The target is a bacterial Ni/Fe hydrogenase, possibly just one domain of it.

Target sequence: MNLPPTLIIGIGNPSRGDDALGPRCIERLEAMALPGVELLTDFQLQVEYALDLQGREQVIFIDAAASGPEPFLYGPVAAMEDVSYSSHALSPGALLHAYQKLYGEPPPACVMAIRGYGFELGEGLTEQAAGNLEAALAALTETMGCGSASGRQSS

Starting nanobody, numbered sequentially along its chain: QVQLAESGGGLVQAGGSLRLSCAASGRVFSGGAVGWFRQAPGKERDFVAGIRWSTGSTYYADSVKGRFTITRDNYKNTLYLQMDSLKPEDTAVYYCKGPAQSPGGTYYSPVWGQGTLVTVSS

All structures and binding outcomes here come from computational prediction, and none has been measured in an experiment.

Trial 1 makes the nanobody substitutions G32K in CDR1 and Y59L in CDR2, and predicted binding goes up sharply. G32 only grazes target E38 and D52, whereas K32 rests against target L40. L59 keeps the tyrosine's contacts with target V47, L51 and L102, a nonpolar patch that plausibly suits leucine. The pose also shifts: binder K97 gains packing on target Q46 and Y49 but loses its salt bridge to D42. Neither substitution can be credited alone, and both are carried into the running best.

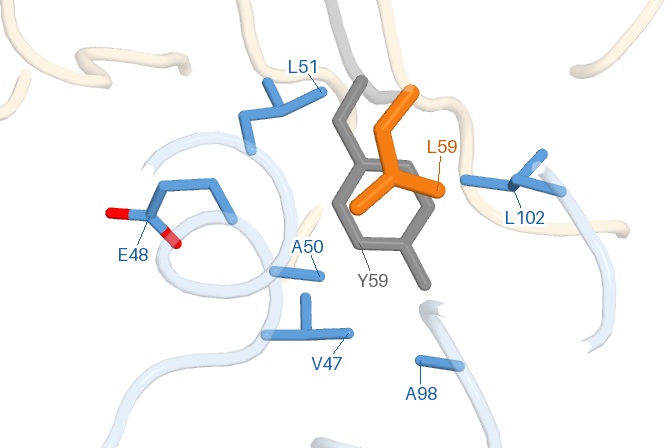
Y59L beside target V47, L51 and L102, with the old side chain gray, the new one orange and target residues blue. In every panel, a dashed line is a polar contact in that particular model; the text follows the consensus of the predictions, so the two can differ.

Trial 2 pairs L59F with A100I in CDR3, and modelled binding worsens. F59 covers the same hydrophobic patch as leucine and also reaches target A98. I100, however, loses the alanine's contacts with target L40 and Y49, and binder Q101 gives up a backbone hydrogen bond to target T41. The branched isoleucine may fit poorly where a methyl group sat, though the phenylalanine could share the blame.

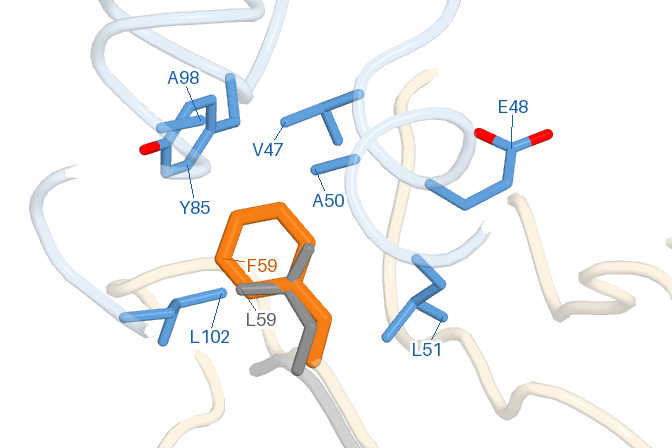
L59F among target V47, L51, A98 and L102.

In trial 3, our model suggests that S57F with L59R, both in CDR2, severely hinders recognition of the target. S57 lies at the fringe of the interface near target L51, Q54 and Y103, while L59 sits on the hydrophobic patch. The variant cannot be placed reliably, so its new contacts are unknown. A likely cost is pressing a charged arginine against nonpolar side chains.

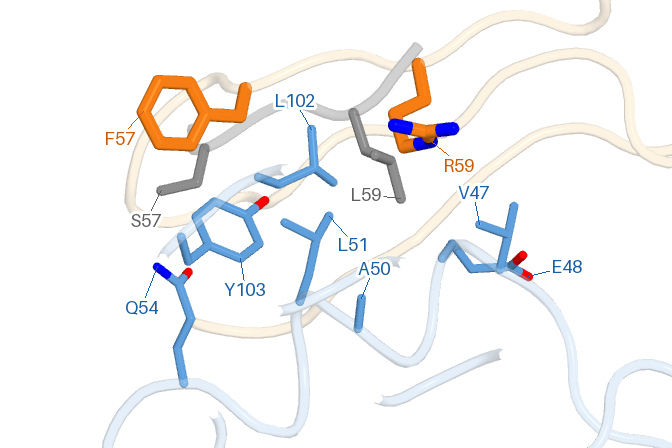
L59R and S57F, with target V47, L51, Q54, L102 and Y103.

Relative to the running best, the CDR3 substitutions P103G and P110T in trial 4 greatly weaken the predicted association. P103 lies against target I26, E30 and L39, and glycine keeps none of these contacts. T110 replaces proline's packing on target D42 with a hydrogen bond, and the pose moves. Prolines restrict the backbone, so removing both may loosen the loop at a cost the new bond cannot repay.

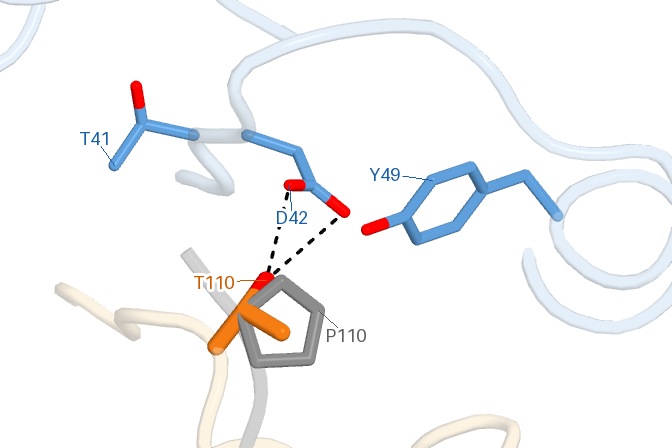
P110T near target T41, D42 and Y49.

With G50D in CDR2 and Y108T in CDR3, trial 5 sees predicted binding fall steeply. No dependable pose emerges. G50 sits just within reach of target E48 and L51, so aspartate would bring negative charge near a glutamate. In the running best, Y108 lies against target P14, P23 and E27, hydrogen-bonds to E27, and makes backbone bonds with T41 and D42. Threonine is probably too short to replace the ring. Either change could explain the loss.

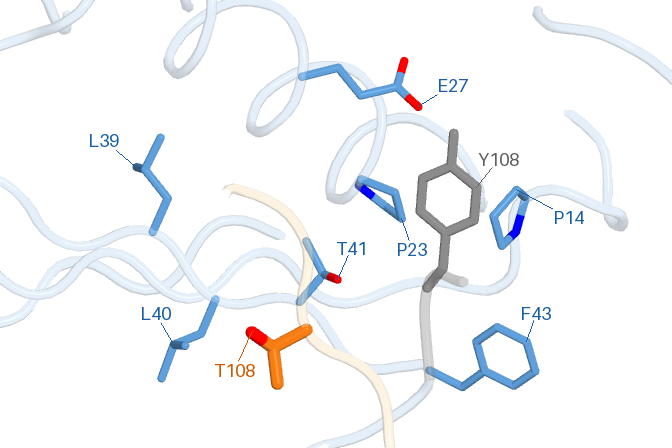
Y108T laid onto the earlier pose, with target P14, P23, E27 and T41.

Trial 6 brings R52V in CDR2 and S109K in CDR3, and computed binding worsens. Binder R52 hydrogen-bonds to the backbone of target L51 and Q54 and packs against both. Valine has no side-chain donor and keeps only the L51 packing. Position 109 moves from target F43 to T41 as the pose shifts. The lost arginine hydrogen bonds offer a reasonable, though unproven, explanation.

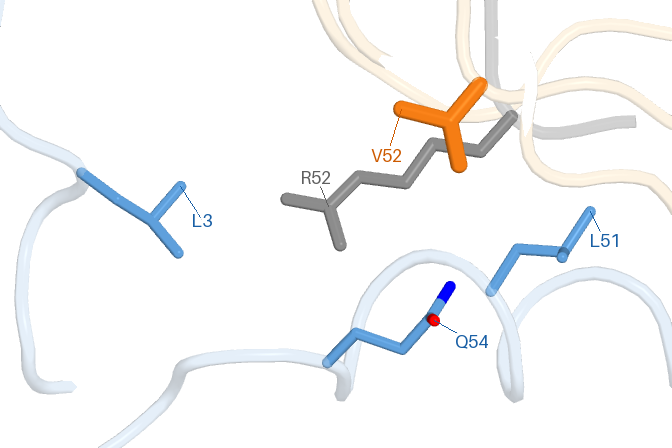
R52V beside target L51 and Q54.

Our model suggests that A33Y in CDR1 with T58W in CDR2, trial 7, strongly hinders recognition. A33 nestles against target E48 and L51 while its backbone hydrogen-bonds to target D52. T58 only brushes target L51 and Y103. The variant has no trustworthy placement. A residue held close enough to bond through its backbone may have little room for a ring, although the tryptophan could also interfere.

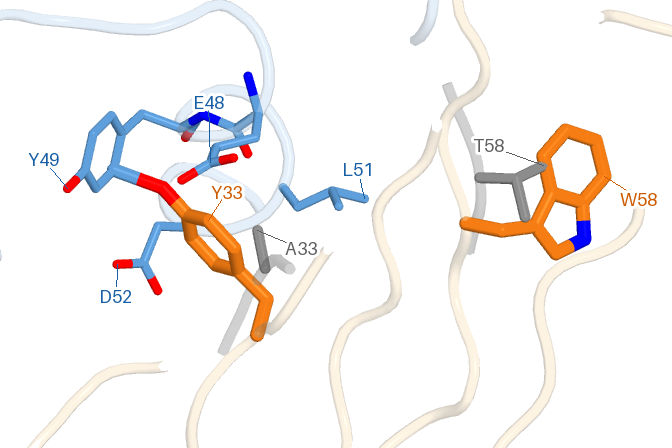
A33Y and T58W, with target E48, Y49, L51 and D52.

In trial 8, A100Y and Y108R weaken the predicted association relative to the running best. Like isoleucine before it, Y100 fails to keep the alanine's contacts with target L40 and Y49. R108 forms a salt bridge with target E30 and touches T41, but the tyrosine's network around target P14, P23 and E27 disappears as the nanobody repositions. The new charge pair seems insufficient to offset these losses.

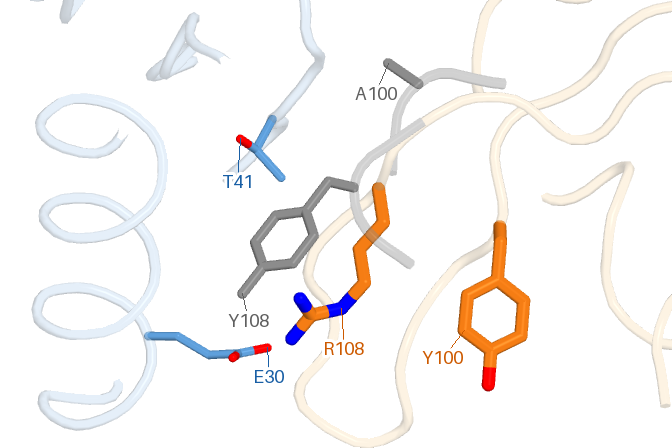
Y108R and A100Y, with the old binder laid onto the new pose, near target E30 and T41.

Trial 9 combines K32R with K97E in CDR3, and predicted binding drops sharply. The complex no longer has a well-defined arrangement. K32R keeps the positive charge of a residue resting on target L40. K97E reverses the charge of one that salt-bridges target E48, hydrogen-bonds to Y49 and packs on Q46. Repulsion from E48 makes the reversal the likelier culprit.

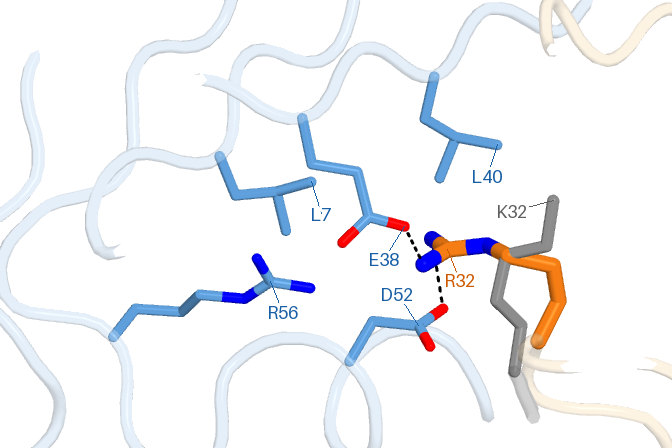
K32R among target E38, L40, D52 and R56.

For A33L and G104P in trial 10, the modelled consequence is much worse binding. Again no credible pose appears. Leucine adds bulk where alanine fits against target E48 and L51, which echoes the tyrosine result. G104 in CDR3 scarcely meets target E30, but proline there could forbid a backbone shape that glycine allows.

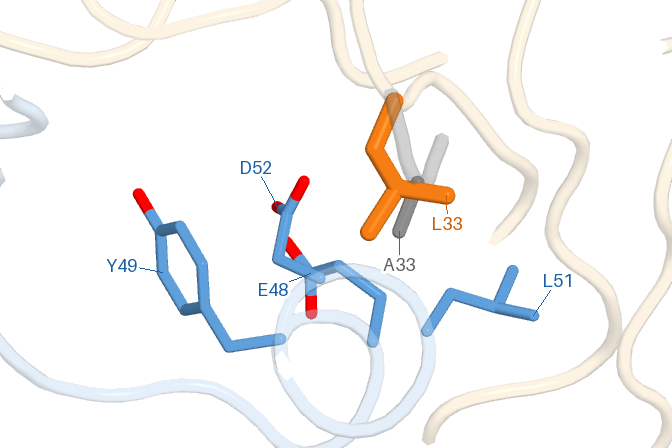
A33L with target E48, Y49, L51 and D52.

In trial 11, our model suggests that P99L and S109R, both in CDR3, enhance recognition of the target. P99 has no lasting contact, whereas L99 lies against the ring of target Y49, a natural partner for leucine. Position 109 gives up packing on target F43 and now only skims T41. The pose shifts, and binder K32 leaves target L40 to salt-bridge E38 and touch D52. The gain may come from the leucine, the rearrangement or both. This design becomes the running best.

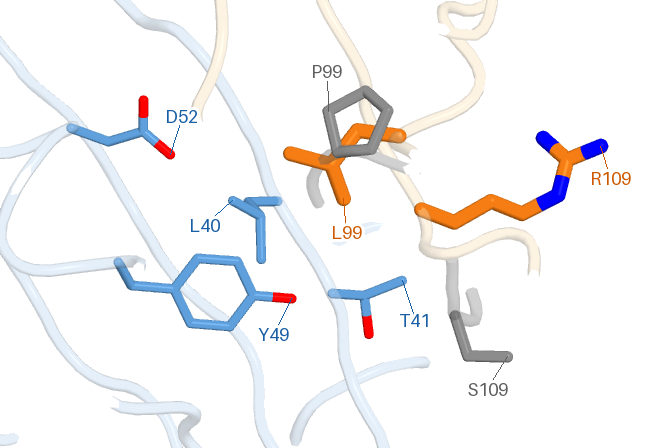
S109R and P99L, with the old binder laid onto the new pose, near target L40, T41, Y49 and D52.

Against this running best, T58K and L99Y in trial 12 weaken the predicted association. Position 58 stays peripheral, only just reaching target L51. Y99 keeps the packing on target Y49, adds a hydrogen bond to it and also touches target L40. These contacts do not explain the decline, a reminder that extra contacts need not make a better design.

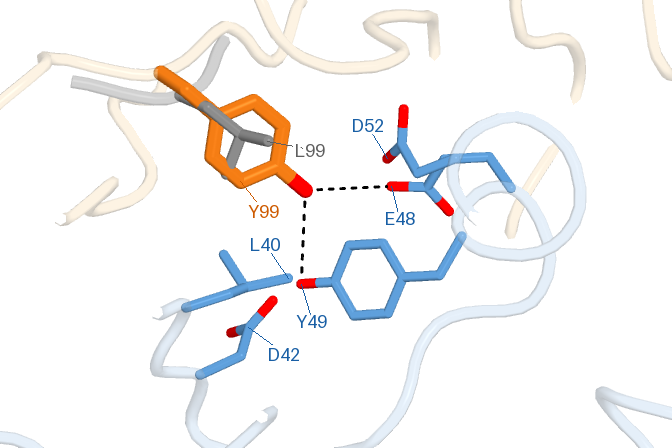
L99Y beside target L40 and Y49.

Trial 13 introduces R52Y with T106W in CDR3, and predicted binding goes down markedly. Y52 packs on target L51 and D52 and removes a positive charge near target R56, but loses the arginine's hydrogen bonds to the backbone of L51 and Q54. W106 retains threonine's backbone pairing with target L39 and adds contact with P4 and E38. As with valine at 52, packing appears a poor substitute for the arginine's bonds, though the tryptophan's effect cannot be separated.

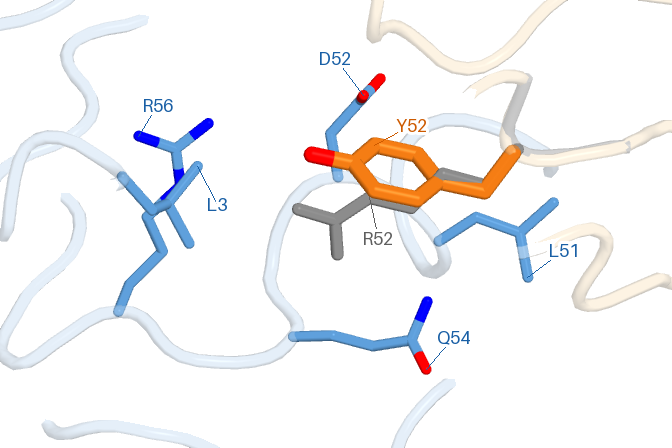
R52Y among target L51, D52, Q54 and R56.

Trial 14 changes CDR2 with I51P and L59E, and computed binding becomes far worse. The prediction settles on no reliable complex. Binder I51 hardly contacts target L51, but proline removes a backbone NH and may distort the nanobody's strand. E59 would put charge on target V47, L51 and L102, close to acidic E48. Charges of both signs at 59 have now accompanied large losses, consistent with a hydrophobic site.

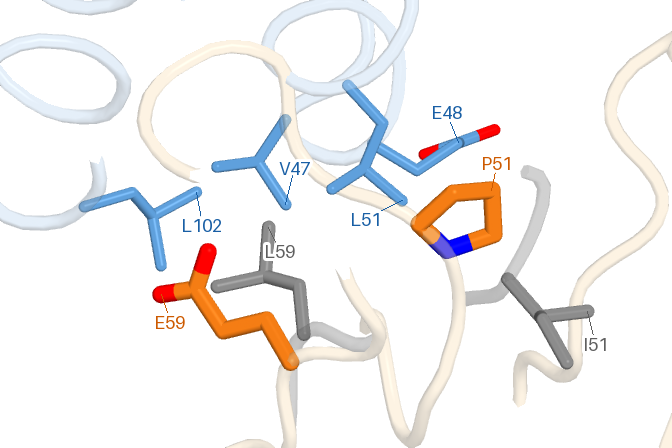
L59E and I51P laid onto the earlier pose, with target V47, E48, L51 and L102.

Our model suggests that A33Q with K97L, in trial 15, badly hinders recognition. The binding mode becomes uncertain. In the running best, K97 salt-bridges both target D42 and E48 and hydrogen-bonds to Y49, and leucine can do none of this. Glutamine is another enlargement of A33 against target E48 and L51. Crowding at 33, loss of charge at 97, or both could be responsible.

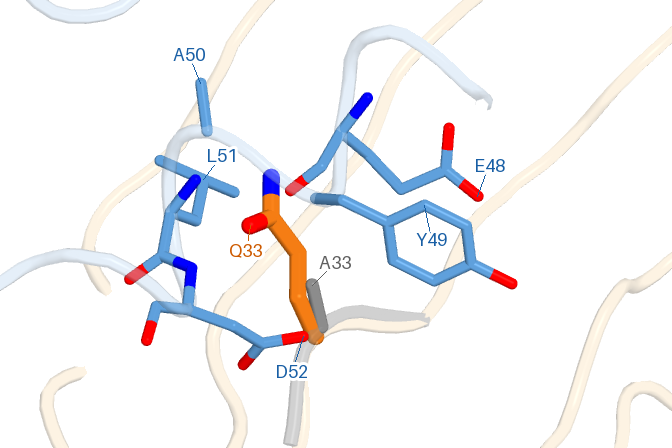
A33Q laid onto the earlier pose, with target E48, L51 and D52.

In trial 16, the CDR3 substitutions T106N and Y107R strengthen the predicted association relative to the running best. N106 preserves the backbone pairing with target L39 and adds a hydrogen bond to the backbone of target V37. R107 loses the tyrosine's contact with target T41, but still packs on I26, E30 and L39 and now salt-bridges E30. Arginine plausibly suits this mixed surface because its long stem can pack while its tip pairs with the acid. Both substitutions are kept, with their separate contributions unknown.

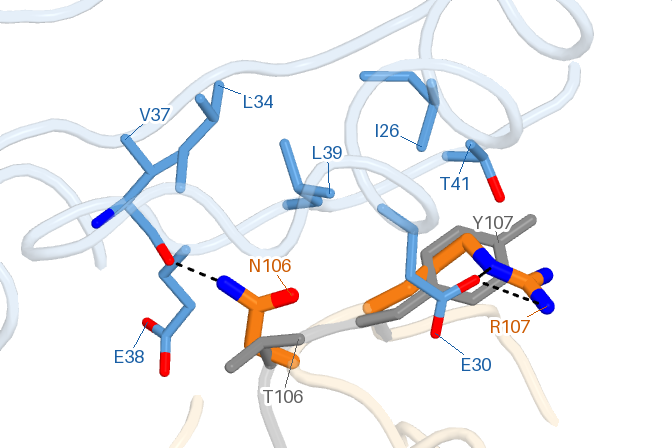
Y107R and T106N beside target I26, E30, V37 and L39.

With S102T and R109Q in trial 17, predicted binding stays about where it was. T102 hydrogen-bonds to target E30 just as serine does, and Q109 is as marginal to target T41 as arginine. This suggests that either hydroxyl serves at 102 and that the charge at 109 matters little. The running best is unchanged.

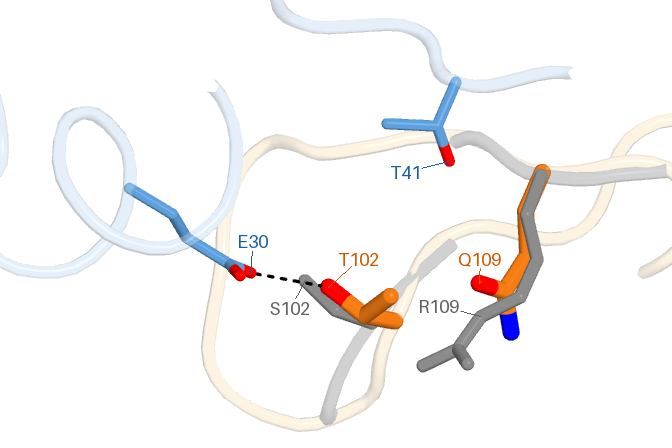
S102T and R109Q, with target E30 and T41.

Trial 18 pairs G50L with L99K, and modelled binding worsens greatly. L50 presses against target E48 and L51, which glycine only approaches. K99 stays on target Y49 and gains salt bridges to E48 and D52. Yet framework residue F37 of the binder loses its packing on target Q46 and E48, and binder K32 loses contact with target D52. Bulk at 50 may wedge the surfaces apart, although lysine at 99 could also be unfavorable.

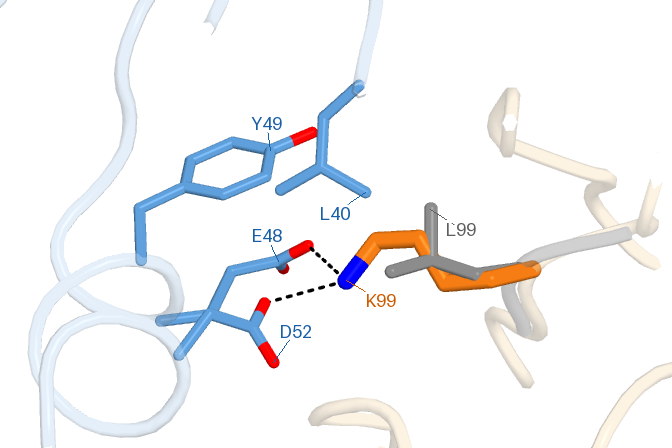
L99K among target L40, E48, Y49 and D52.

The best design overall comes from trial 16 and carries G32K, Y59L, P99L, T106N, Y107R and S109R. Its interface is modelled with confidence, and it is predicted to bind far better than the starting nanobody.

Final sequence: QVQLAESGGGLVQAGGSLRLSCAASGRVFSGKAVGWFRQAPGKERDFVAGIRWSTGSTLYADSVKGRFTITRDNYKNTLYLQMDSLKPEDTAVYYCKGLAQSPGGNRYRPVWGQGTLVTVSS

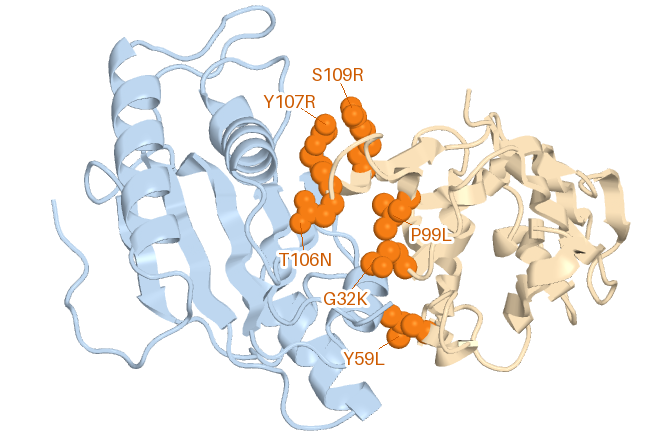
The final complex, with the target pale blue, the binder pale orange and side chains that differ from the start as orange spheres.

Since every trial changes a pair of residues, preferences at single positions remain inferences. The predictions favor a binder that covers the target's nonpolar surfaces: leucine at 59 on target V47, L51 and L102, leucine at 99 on target Y49, and the framework phenylalanines 37 and 47 against target Q46, V47 and E48. They also favor positive side chains facing particular target acids, with K97 at D42 and E48, K32 at E38, and R107 at E30. Binder R52 supplies hydrogen bonding to the backbone of target L51. In CDR3, N106 and Y108 pair backbone to backbone with the target strand at L39 and T41, while a small hydroxyl side chain at 102 meets target E30. Position 109 looks comparatively tolerant.

The predictions disfavor enlarging binder A33, G50 or A100, putting charge at 59, and replacing R52, K97 or Y108. They also argue against removing the prolines at 103 and 110 together, and for caution with new prolines at 51 or 104. Added bulk or an added salt bridge appears to help only when the existing close fit survives.